Shaping an antibody against a DUF4327 family protein

The site on this DUF4327 family protein from Okeania posed a mixed chemical problem: its helices displayed leucines and aromatic rings among lysines, with polar loops alongside. An antibody Fv had to cover the greasy surface without stranding the charges around it. All binding effects described here were estimated from computed structures, and none was tested by experiment.

Target sequence: MSQKVIHQMEKFQRQVNSLVESNIIKPTDSIWKIALLFGDKWPYWKKQLQDFDFSMQDPIGEILVVEVWEED

Starting antibody, numbered sequentially along each chain: VH: EVQLVQSGAEVKKPGSSVKVSCKASGGSSKGLIISWVRQAPGQGLEWMGGIAPILGNKNYAQKFQGRVTITADESTSTAYMELSSLRSEDTAVYYCARTTLSDDDDNVPKFSWGQGTLVTVSS VL: NFMLTQPHSVSESPGKTVTISCTRSSGGDDIEFIYWYQQRPGSAPTTVIYRGDKRPSGVPDRFSGSIDSSSNSASLTISGLKTEDEADYYCQSLDFDTSTFVFGGGTKLTVL

This is the structural model for those sequences.
């Protein structure tokens, strides 16, 4: 996994956390519910999340608790 | 209740551009997505694109890629849709609409539509 | 990428019940994100059903929505038909793969 993708995932994680802190979404919401918020960038983030073994049905809170982004 | 008020009707020549505004008044705008939907005379509803104002992220229907630009100004609670290179088949009523993806039923706003803006493209 | 298919028109007598279908052409996991809009001639659309089966405040309870996940479809049912129900009806869904909205072609309801 490139350092650029890891840095991008950290930024994405901060954006998701900001949405939770603003009460736009809840940590218990499924990941796919943020698709429209990311607009035309969503296919990229969907792909990256799937590459990190996330399912679109997983709770958003699972993104928030990642300390180190790495692939198997 | 959220009210969406759009700018007035416009008559345009082919090849020009039009910019339609959609101002929200009243109600909360948290977690909202502003969509633009058009309807040609006697035809159905056609989604053109949308914007999530809190992140500024946009998406456009493939049919309108390269001709449509959607923006939002959060300070005035106003969204804009600009369509360029107008043709006669772009004659339609253009609607803005607000929606949300939240599962929280207490925070799910009523889905609101603007009154529509007639854009007529004629020589 | 999917399409939503609705019957072109339906008609029924006052006091009767009508059902308008909305069939999604291919997969997608969350058919319950179907919305239904009513549009009377010369007017903007208004929402009559959201998220498959929920009614906004002010919409009569004779409007109901249902979801059939096994057939990848949704239905709008209007009971006790009134002449003011004569309108065009559109279903709409989200495409979570592309972050886009999709509208059905619309159904003209005639109340005879």
């Amino acid at each position: 996994m490139s350092q650029k993708v890891i840095h991008q995932m950290e930024k994405f994680q901060r954006q998701v956390n900001s949405l939770v802190e603003s009460n736009i979404i809840k940590p218990t919401d499924s990941i796919w519910k943020i698709a429209l918020l990311f607009g035309d960038k969503w296919p990229y983030w969907k792909k990256q999340l799937q590459d990190f073994d996330f399912s679109m049905q997983d709770p958003i809170g699972e993104i928030l608790v990642v300390e180190v982004w790495e692939e198997d | 209740e959220v009210q969406l008020v759009q700018s007035g009707a416009e008559v345009k020549k082919p090849g020009s551009s039009v910019k339609v505004s959609c101002k929200a008044s009243g109600g909360s705008s948290k977690g909202l997505i502003i969509s633009w939907v058009r309807q040609a005379p006697g035809q159905g509803l056609e989604w053109m694109g949308g914007i999530a104002p809190i992140l500024g992220n946009k998406n456009y229907a493939q049919k309108f890629q390269g001709r449509v630009t959607i923006t939002a100004d959060e300070s005035t609670s106003t969204a804009y849709m600009e369509l360029s290179s107008l043709r006669s088949e772009d004659t339609a009523v253009y609607y803005c609409a607000r929606t949300t993806l939240s599962d929280d039923d207490d925070n799910v706003p009523k889905f609101s539509w603007g009154q529509g803006t007639l854009v007529t493209v004629s020589s | 990428n999917f399409m939503l298919t609705q019957p072109h028109s339906v008609s029924e007598s006052p006091g009767k019940t009508v059902t308008i279908s909305c069939t999604r052409s291919s997969g997608g996991d969350d058919i319950e994100f179907i919305y239904w809009y009513q549009q009377r001639p010369g007017s903007a659309p208004t929402t009559v059903i959201y998220r498959g089966d929920k009614r906004p405040s002010g919409v009569p309870d004779r409007f109901s929505g249902s979801i059939d996940s096994s057939s990848n479809s949704a239905s709008l049912t209007i009971s006790g038909l009134k002449t003011e129900d004569e309108a065009d009806y559109y279903c709409q869904s989200l495409d979570f793969d592309t972050s886009t909205f999709v509208f059905g072609g619309g159904t003209k309801l005639t109340v005879l």

The first variant swapped K to N at heavy-chain position 58 and F to M at light-chain position 33. The lysine had shared a backbone hydrogen bond with target D40, and the phenylalanine had rested against target W32. Computed binding was about the same, so the start remained the running best. Both contacts survived, probably because one needed only a backbone and methionine could supply the other.

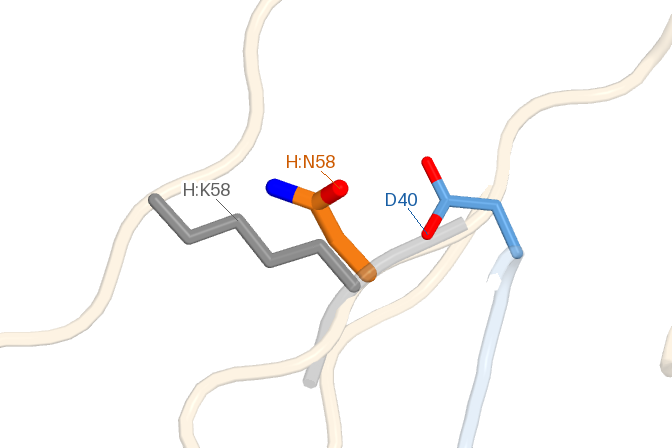
Heavy-chain K to N at position 58 near target D40, with the old side chain gray, the new one orange and the target blue, as in all close-ups. The close-ups each come from a single predicted structure, whose polar contacts are dashed; a bond that most other predictions lack is treated as absent in the text.

The next variant combined N to E at heavy-chain position 59 with F to E at light-chain position 33 and F to N at light-chain position 96. N59 had touched target G39 and D40, and both rings had met target W32, with F96 also reaching A35 and bonding through its backbone to W42. This was a poorer predicted binder. It could not be placed reliably on the target, so its contacts were unknown, though making two aromatic positions polar plausibly cost hydrophobic burial.

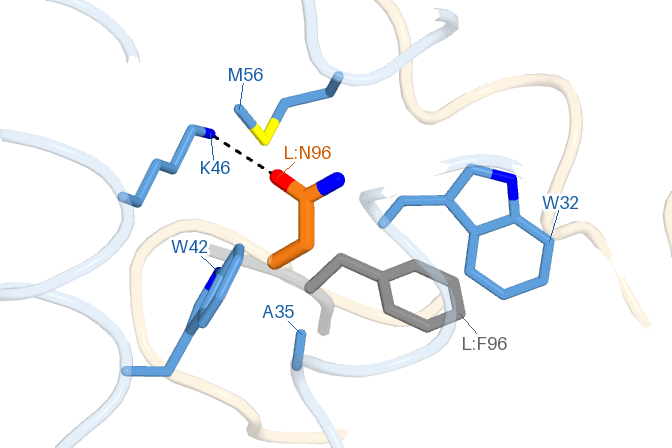
Light-chain F to N at position 96, with target W32, A35 and W42.

Then came S to A at light-chain position 99. The serine had hydrogen-bonded to the backbone of target A35 and touched G39 and W42. Computed binding went up, and this became the running best. Alanine nestled against target A35, L36 and W42. A buried hydroxyl must repay the cost of leaving water, and a plain methyl apparently suited this largely nonpolar spot better.

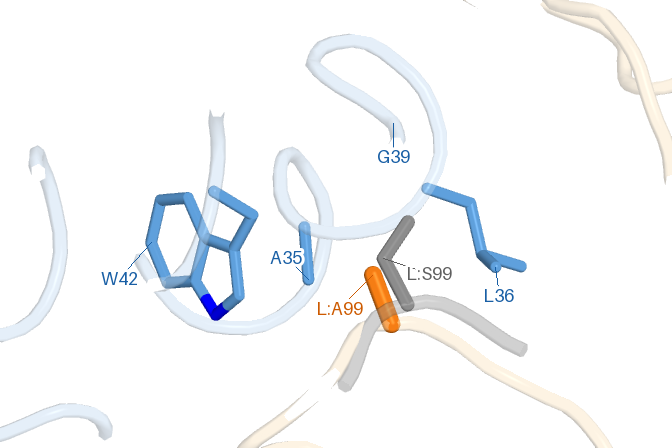
Light-chain S to A at position 99, among target A35, L36, G39 and W42.

On that background came L to G at heavy-chain position 32, D to N at light-chain position 53 and L to I at light-chain position 94. Only L94 had held a steady contact, with target L36. The variant outperformed the running best in silico, and all three swaps were carried forward. I94 still met L36 and the others gained no steady partner, so the contacts did not explain the gain.

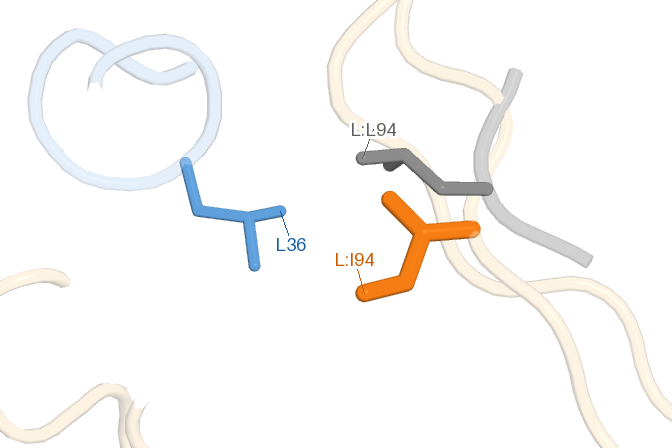
Light-chain L to I at position 94, beside target L36.

Another variant paired D to S at heavy-chain position 103 with A to T at light-chain position 99. The aspartate had formed a salt bridge with target K33, and the alanine had sat among target A35, L36, G39 and W42. Computed binding went down. S103 touched target K26, while T99 bonded to the G39 backbone and kept W42 but lost A35 and L36. Threonine may have been too bulky or polar there, though this pair alone could not assign blame.

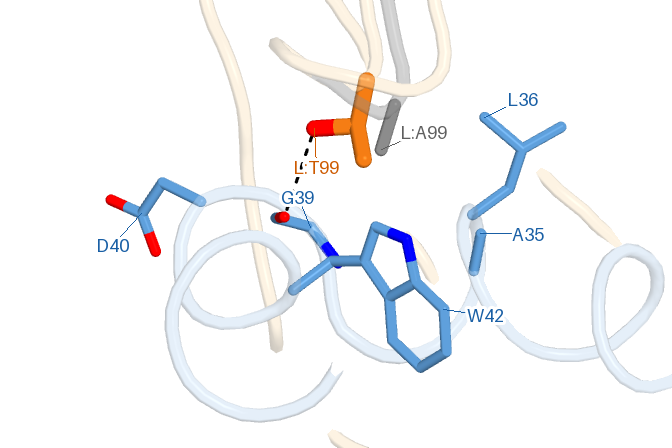
Light-chain A to T at position 99, with target A35, L36, G39 and W42.

Next were I to L at heavy-chain position 33, L to E at heavy-chain position 101 and F to L at light-chain position 96. On the target, I33 had covered L36 and L37, L101 had met K33 and L36, and F96 had lain against W32 and A35. By the model, this variant was less likely to bind. L33 lost L37, E101 had no steady partner, and L96 lost A35 while keeping W32 and the backbone bond to W42. Thinner hydrophobic coverage was the likely shared cause.

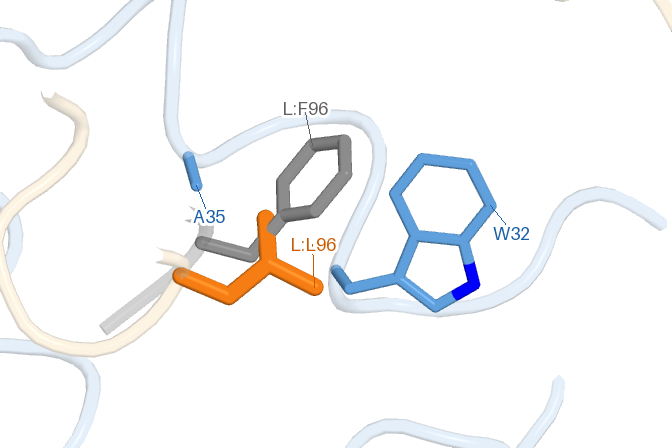
Light-chain F to L at position 96, near target W32 and A35.

A single swap followed, K to R at heavy-chain position 30, where lysine had bonded to the backbone of target S22 and leaned on I24. Predicted binding hardly moved, and lysine stayed. Arginine only grazed those two residues, suggesting that these contacts contributed little.

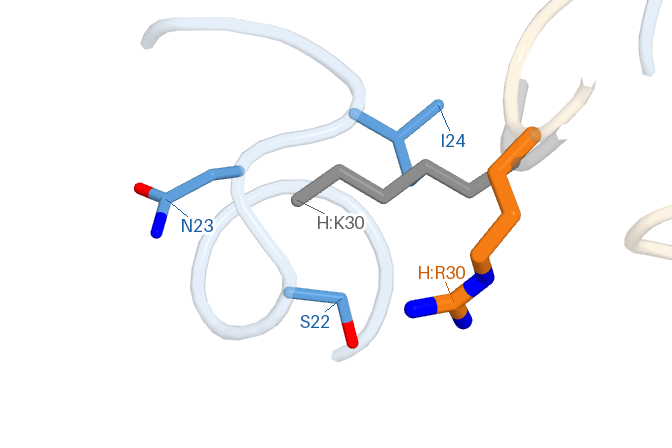
Heavy-chain K to R at position 30, by target S22, N23 and I24.

The swap of L to M at heavy-chain position 55 replaced a leucine lying against target L19, L37 and F38. The variant performed about equally in silico and was not adopted. Methionine reached all three partners, presumably because its flexible nonpolar chain could fill much the same space.

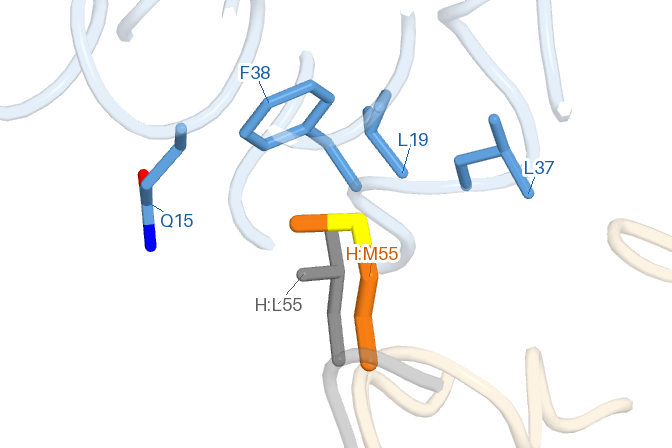
Heavy-chain L to M at position 55, with target L19, L37 and F38.

D to S at heavy-chain position 103 then appeared alone, replacing the salt-bridge partner of target K33. Computed binding held level, leaving the running best unchanged. Serine merely brushed target I24 and K33. The bridge therefore seemed dispensable, which pointed to light-chain T99 as the likely liability in the earlier pair.

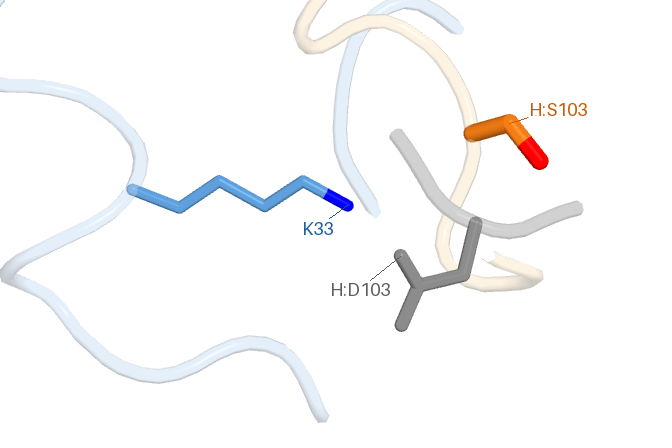
Heavy-chain D to S at position 103, near target K33.

The same bridging aspartate was changed again, D to G at heavy-chain position 103. This was an equivalent predicted binder and was not kept. Glycine made only glancing contact with target K26, D29 and K33. Exposed salt bridges often earn little because water solvates both charges well, and that may have applied here.

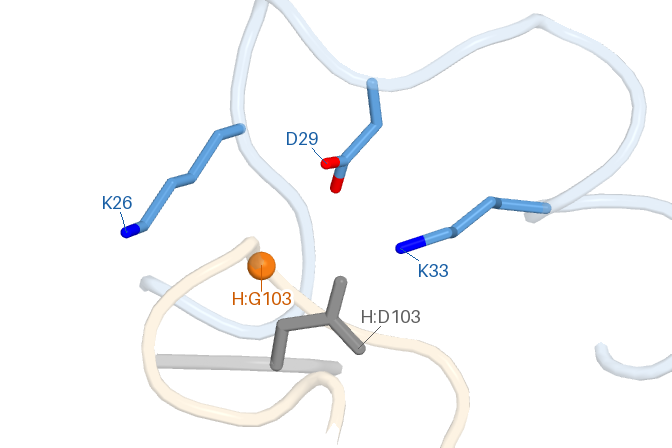
Heavy-chain D to G at position 103, with target K26, D29 and K33.

Three heavy-chain swaps came together: I to E at position 54, K to N at position 58 and D to Y at position 103. The old residues had, respectively, skimmed target L19 and L37, bonded to the D40 backbone and paired with K33. The variant underperformed in silico. E54 met target I24, N58 kept the backbone bond, and Y103 scarcely reached K33. A carboxylate near the leucine patch was a plausible culprit, but the tyrosine could not be excluded.

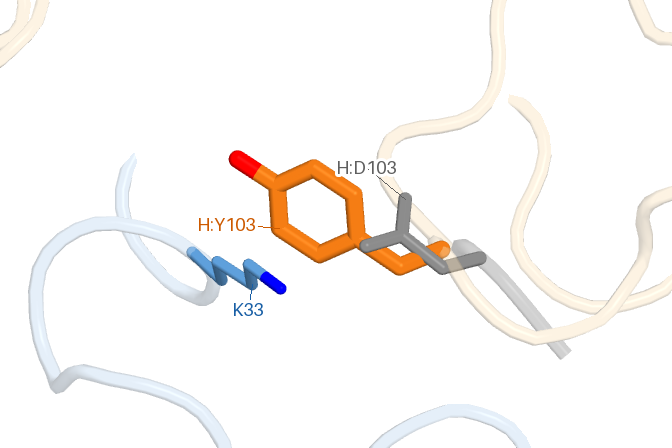
Heavy-chain D to Y at position 103, beside target K33.

The following variant changed G to A at heavy-chain position 31 and L to I at heavy-chain position 55. Glycine had lightly touched target I24 and L37, and leucine had covered target L19, L37 and F38. Computed binding fell. A31 settled against I24, heavy-chain K30 lost its contact there, and I55 no longer reached F38. Isoleucine's branch near the backbone may have fitted less well than leucine or methionine, although the swaps were not separated.

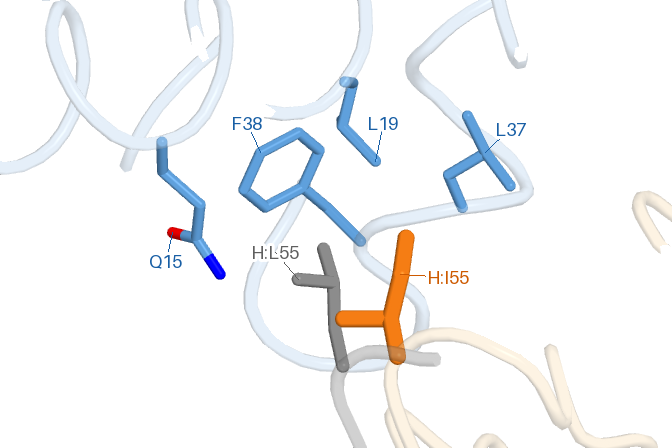
Heavy-chain L to I at position 55, with target L19, L37 and F38.

Next, I to L at heavy-chain position 33 joined N to D at heavy-chain position 57 and D to N at light-chain position 97. I33 had contacted target L36 and L37, N57 had bonded to the target L37 backbone and touched F38, and D97 had paired with target K46. This was a far poorer predicted binder. L33 again lost L37, N97 kept only a hydrogen bond to K46, and D57 traded its backbone bond for a salt bridge with target K41. Aspartate lacks asparagine's amide donor, and the new charge pair apparently could not offset the combined losses.

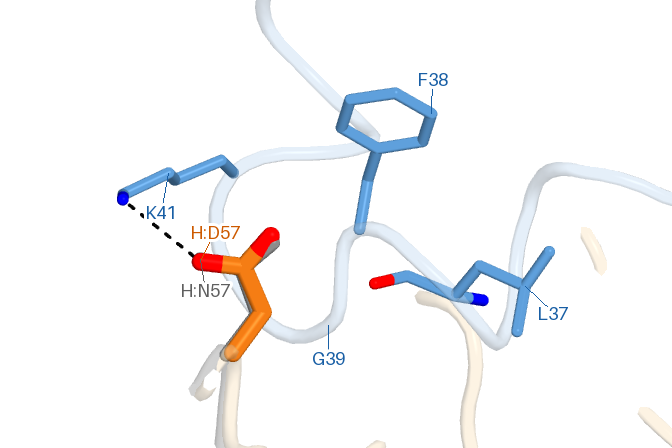
Heavy-chain N to D at position 57, among target L37, F38, G39 and K41.

Two heavy-chain neighbors then changed, D to S at position 103 and D to Y at position 104. The first aspartate had bridged to target K33, and the second had rested on target K26. Computed binding went up, making this the running best. S103 hydrogen-bonded to target D29 through both backbone and side chain, while Y104 bonded to target N23 and lay along N23, I24, I25 and K26. Heavy-chain K30 let go of I24. Since the serine alone had been neutral, the tyrosine probably drove the gain by covering this loop, perhaps with the serine's help.

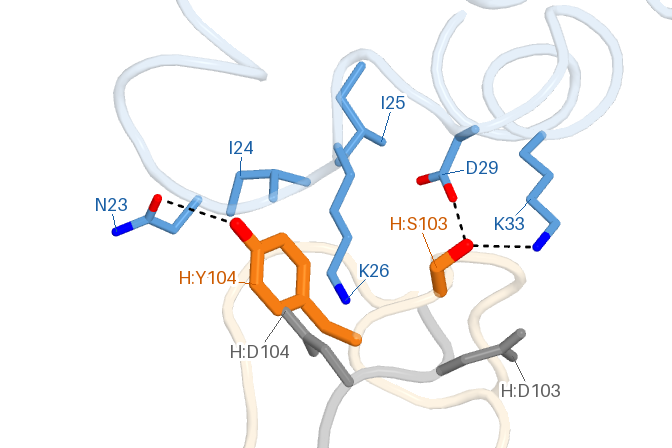
Heavy-chain D to S at position 103 and D to Y at position 104, with target N23 through K26, D29 and K33.

The swap of I to V at heavy-chain position 54 shortened a residue that now rested on target L19. By the model, binding was about as likely as before, and isoleucine stayed. Valine touched target L19 and I24, and heavy-chain K30 regained I24. Either nonpolar side chain seemed adequate.

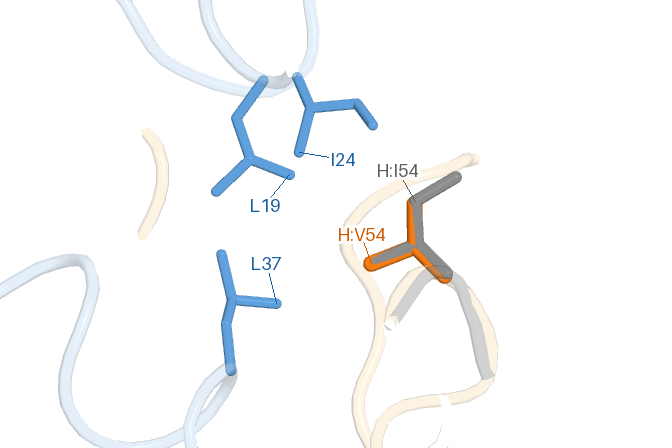
Heavy-chain I to V at position 54, near target L19, I24 and L37.

Another heavy-chain variant combined I to L at position 33, K to T at position 58 and Y to D at position 104. The old residues had engaged target L36 and L37, the D40 backbone, and the loop from N23 to K26, respectively. It underperformed in silico. L33 lost L37, T58 kept the backbone bond, and D104 exchanged broad loop contact for a salt bridge with K26, while heavy-chain K30 returned to I24. Lost coverage at positions 33 and 104 was the likely cause.

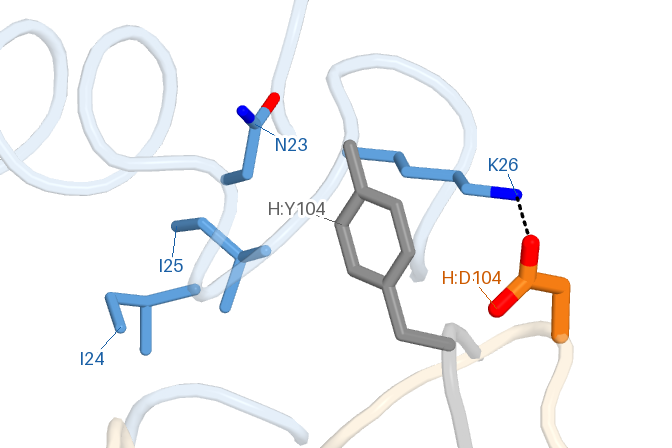
Heavy-chain Y to D at position 104, alongside target N23, I24, I25 and K26.

The overall best carried heavy-chain G32, S103 and Y104 with light-chain N53, I94 and A99. It was a far better predicted binder than the start, with a confidently modeled interface.

Final sequence: VH: EVQLVQSGAEVKKPGSSVKVSCKASGGSSKGGIISWVRQAPGQGLEWMGGIAPILGNKNYAQKFQGRVTITADESTSTAYMELSSLRSEDTAVYYCARTTLSSYDDNVPKFSWGQGTLVTVSS VL: NFMLTQPHSVSESPGKTVTISCTRSSGGDDIEFIYWYQQRPGSAPTTVIYRGNKRPSGVPDRFSGSIDSSSNSASLTISGLKTEDEADYYCQSIDFDTATFVFGGGTKLTVL

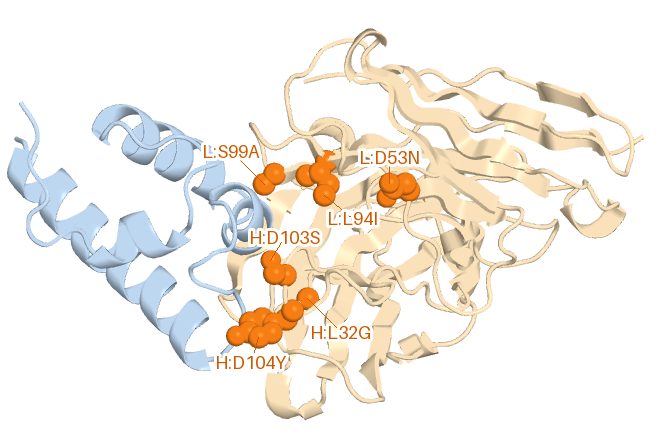
The whole final complex, with the target pale blue, the antibody pale orange and side chains that differ from the start as orange spheres.

The predictions favored nonpolar coverage of the target's helical patch: heavy-chain I33 and L101 and light-chain I94 and F101 around L36, leucine or methionine at heavy-chain position 55 against L19, L37 and F38, and light-chain F96 over W32 and A35. They preferred a small alanine at light-chain position 99 and a broad tyrosine at heavy-chain position 104, beside S103, along the target loop. Polar support came from heavy-chain N57 and the backbone of position 58, both bonding to target backbone, and from light-chain D97 paired with target K46.

They argued against hydroxyls at light-chain position 99 and, on the evidence of combined swaps only, against polar replacements for hydrophobic contacts and altered branching at heavy-chain positions 33 and 55. New salt bridges did not rescue predicted binding in variants that gave up close packing or a hydrogen bond to the target's backbone.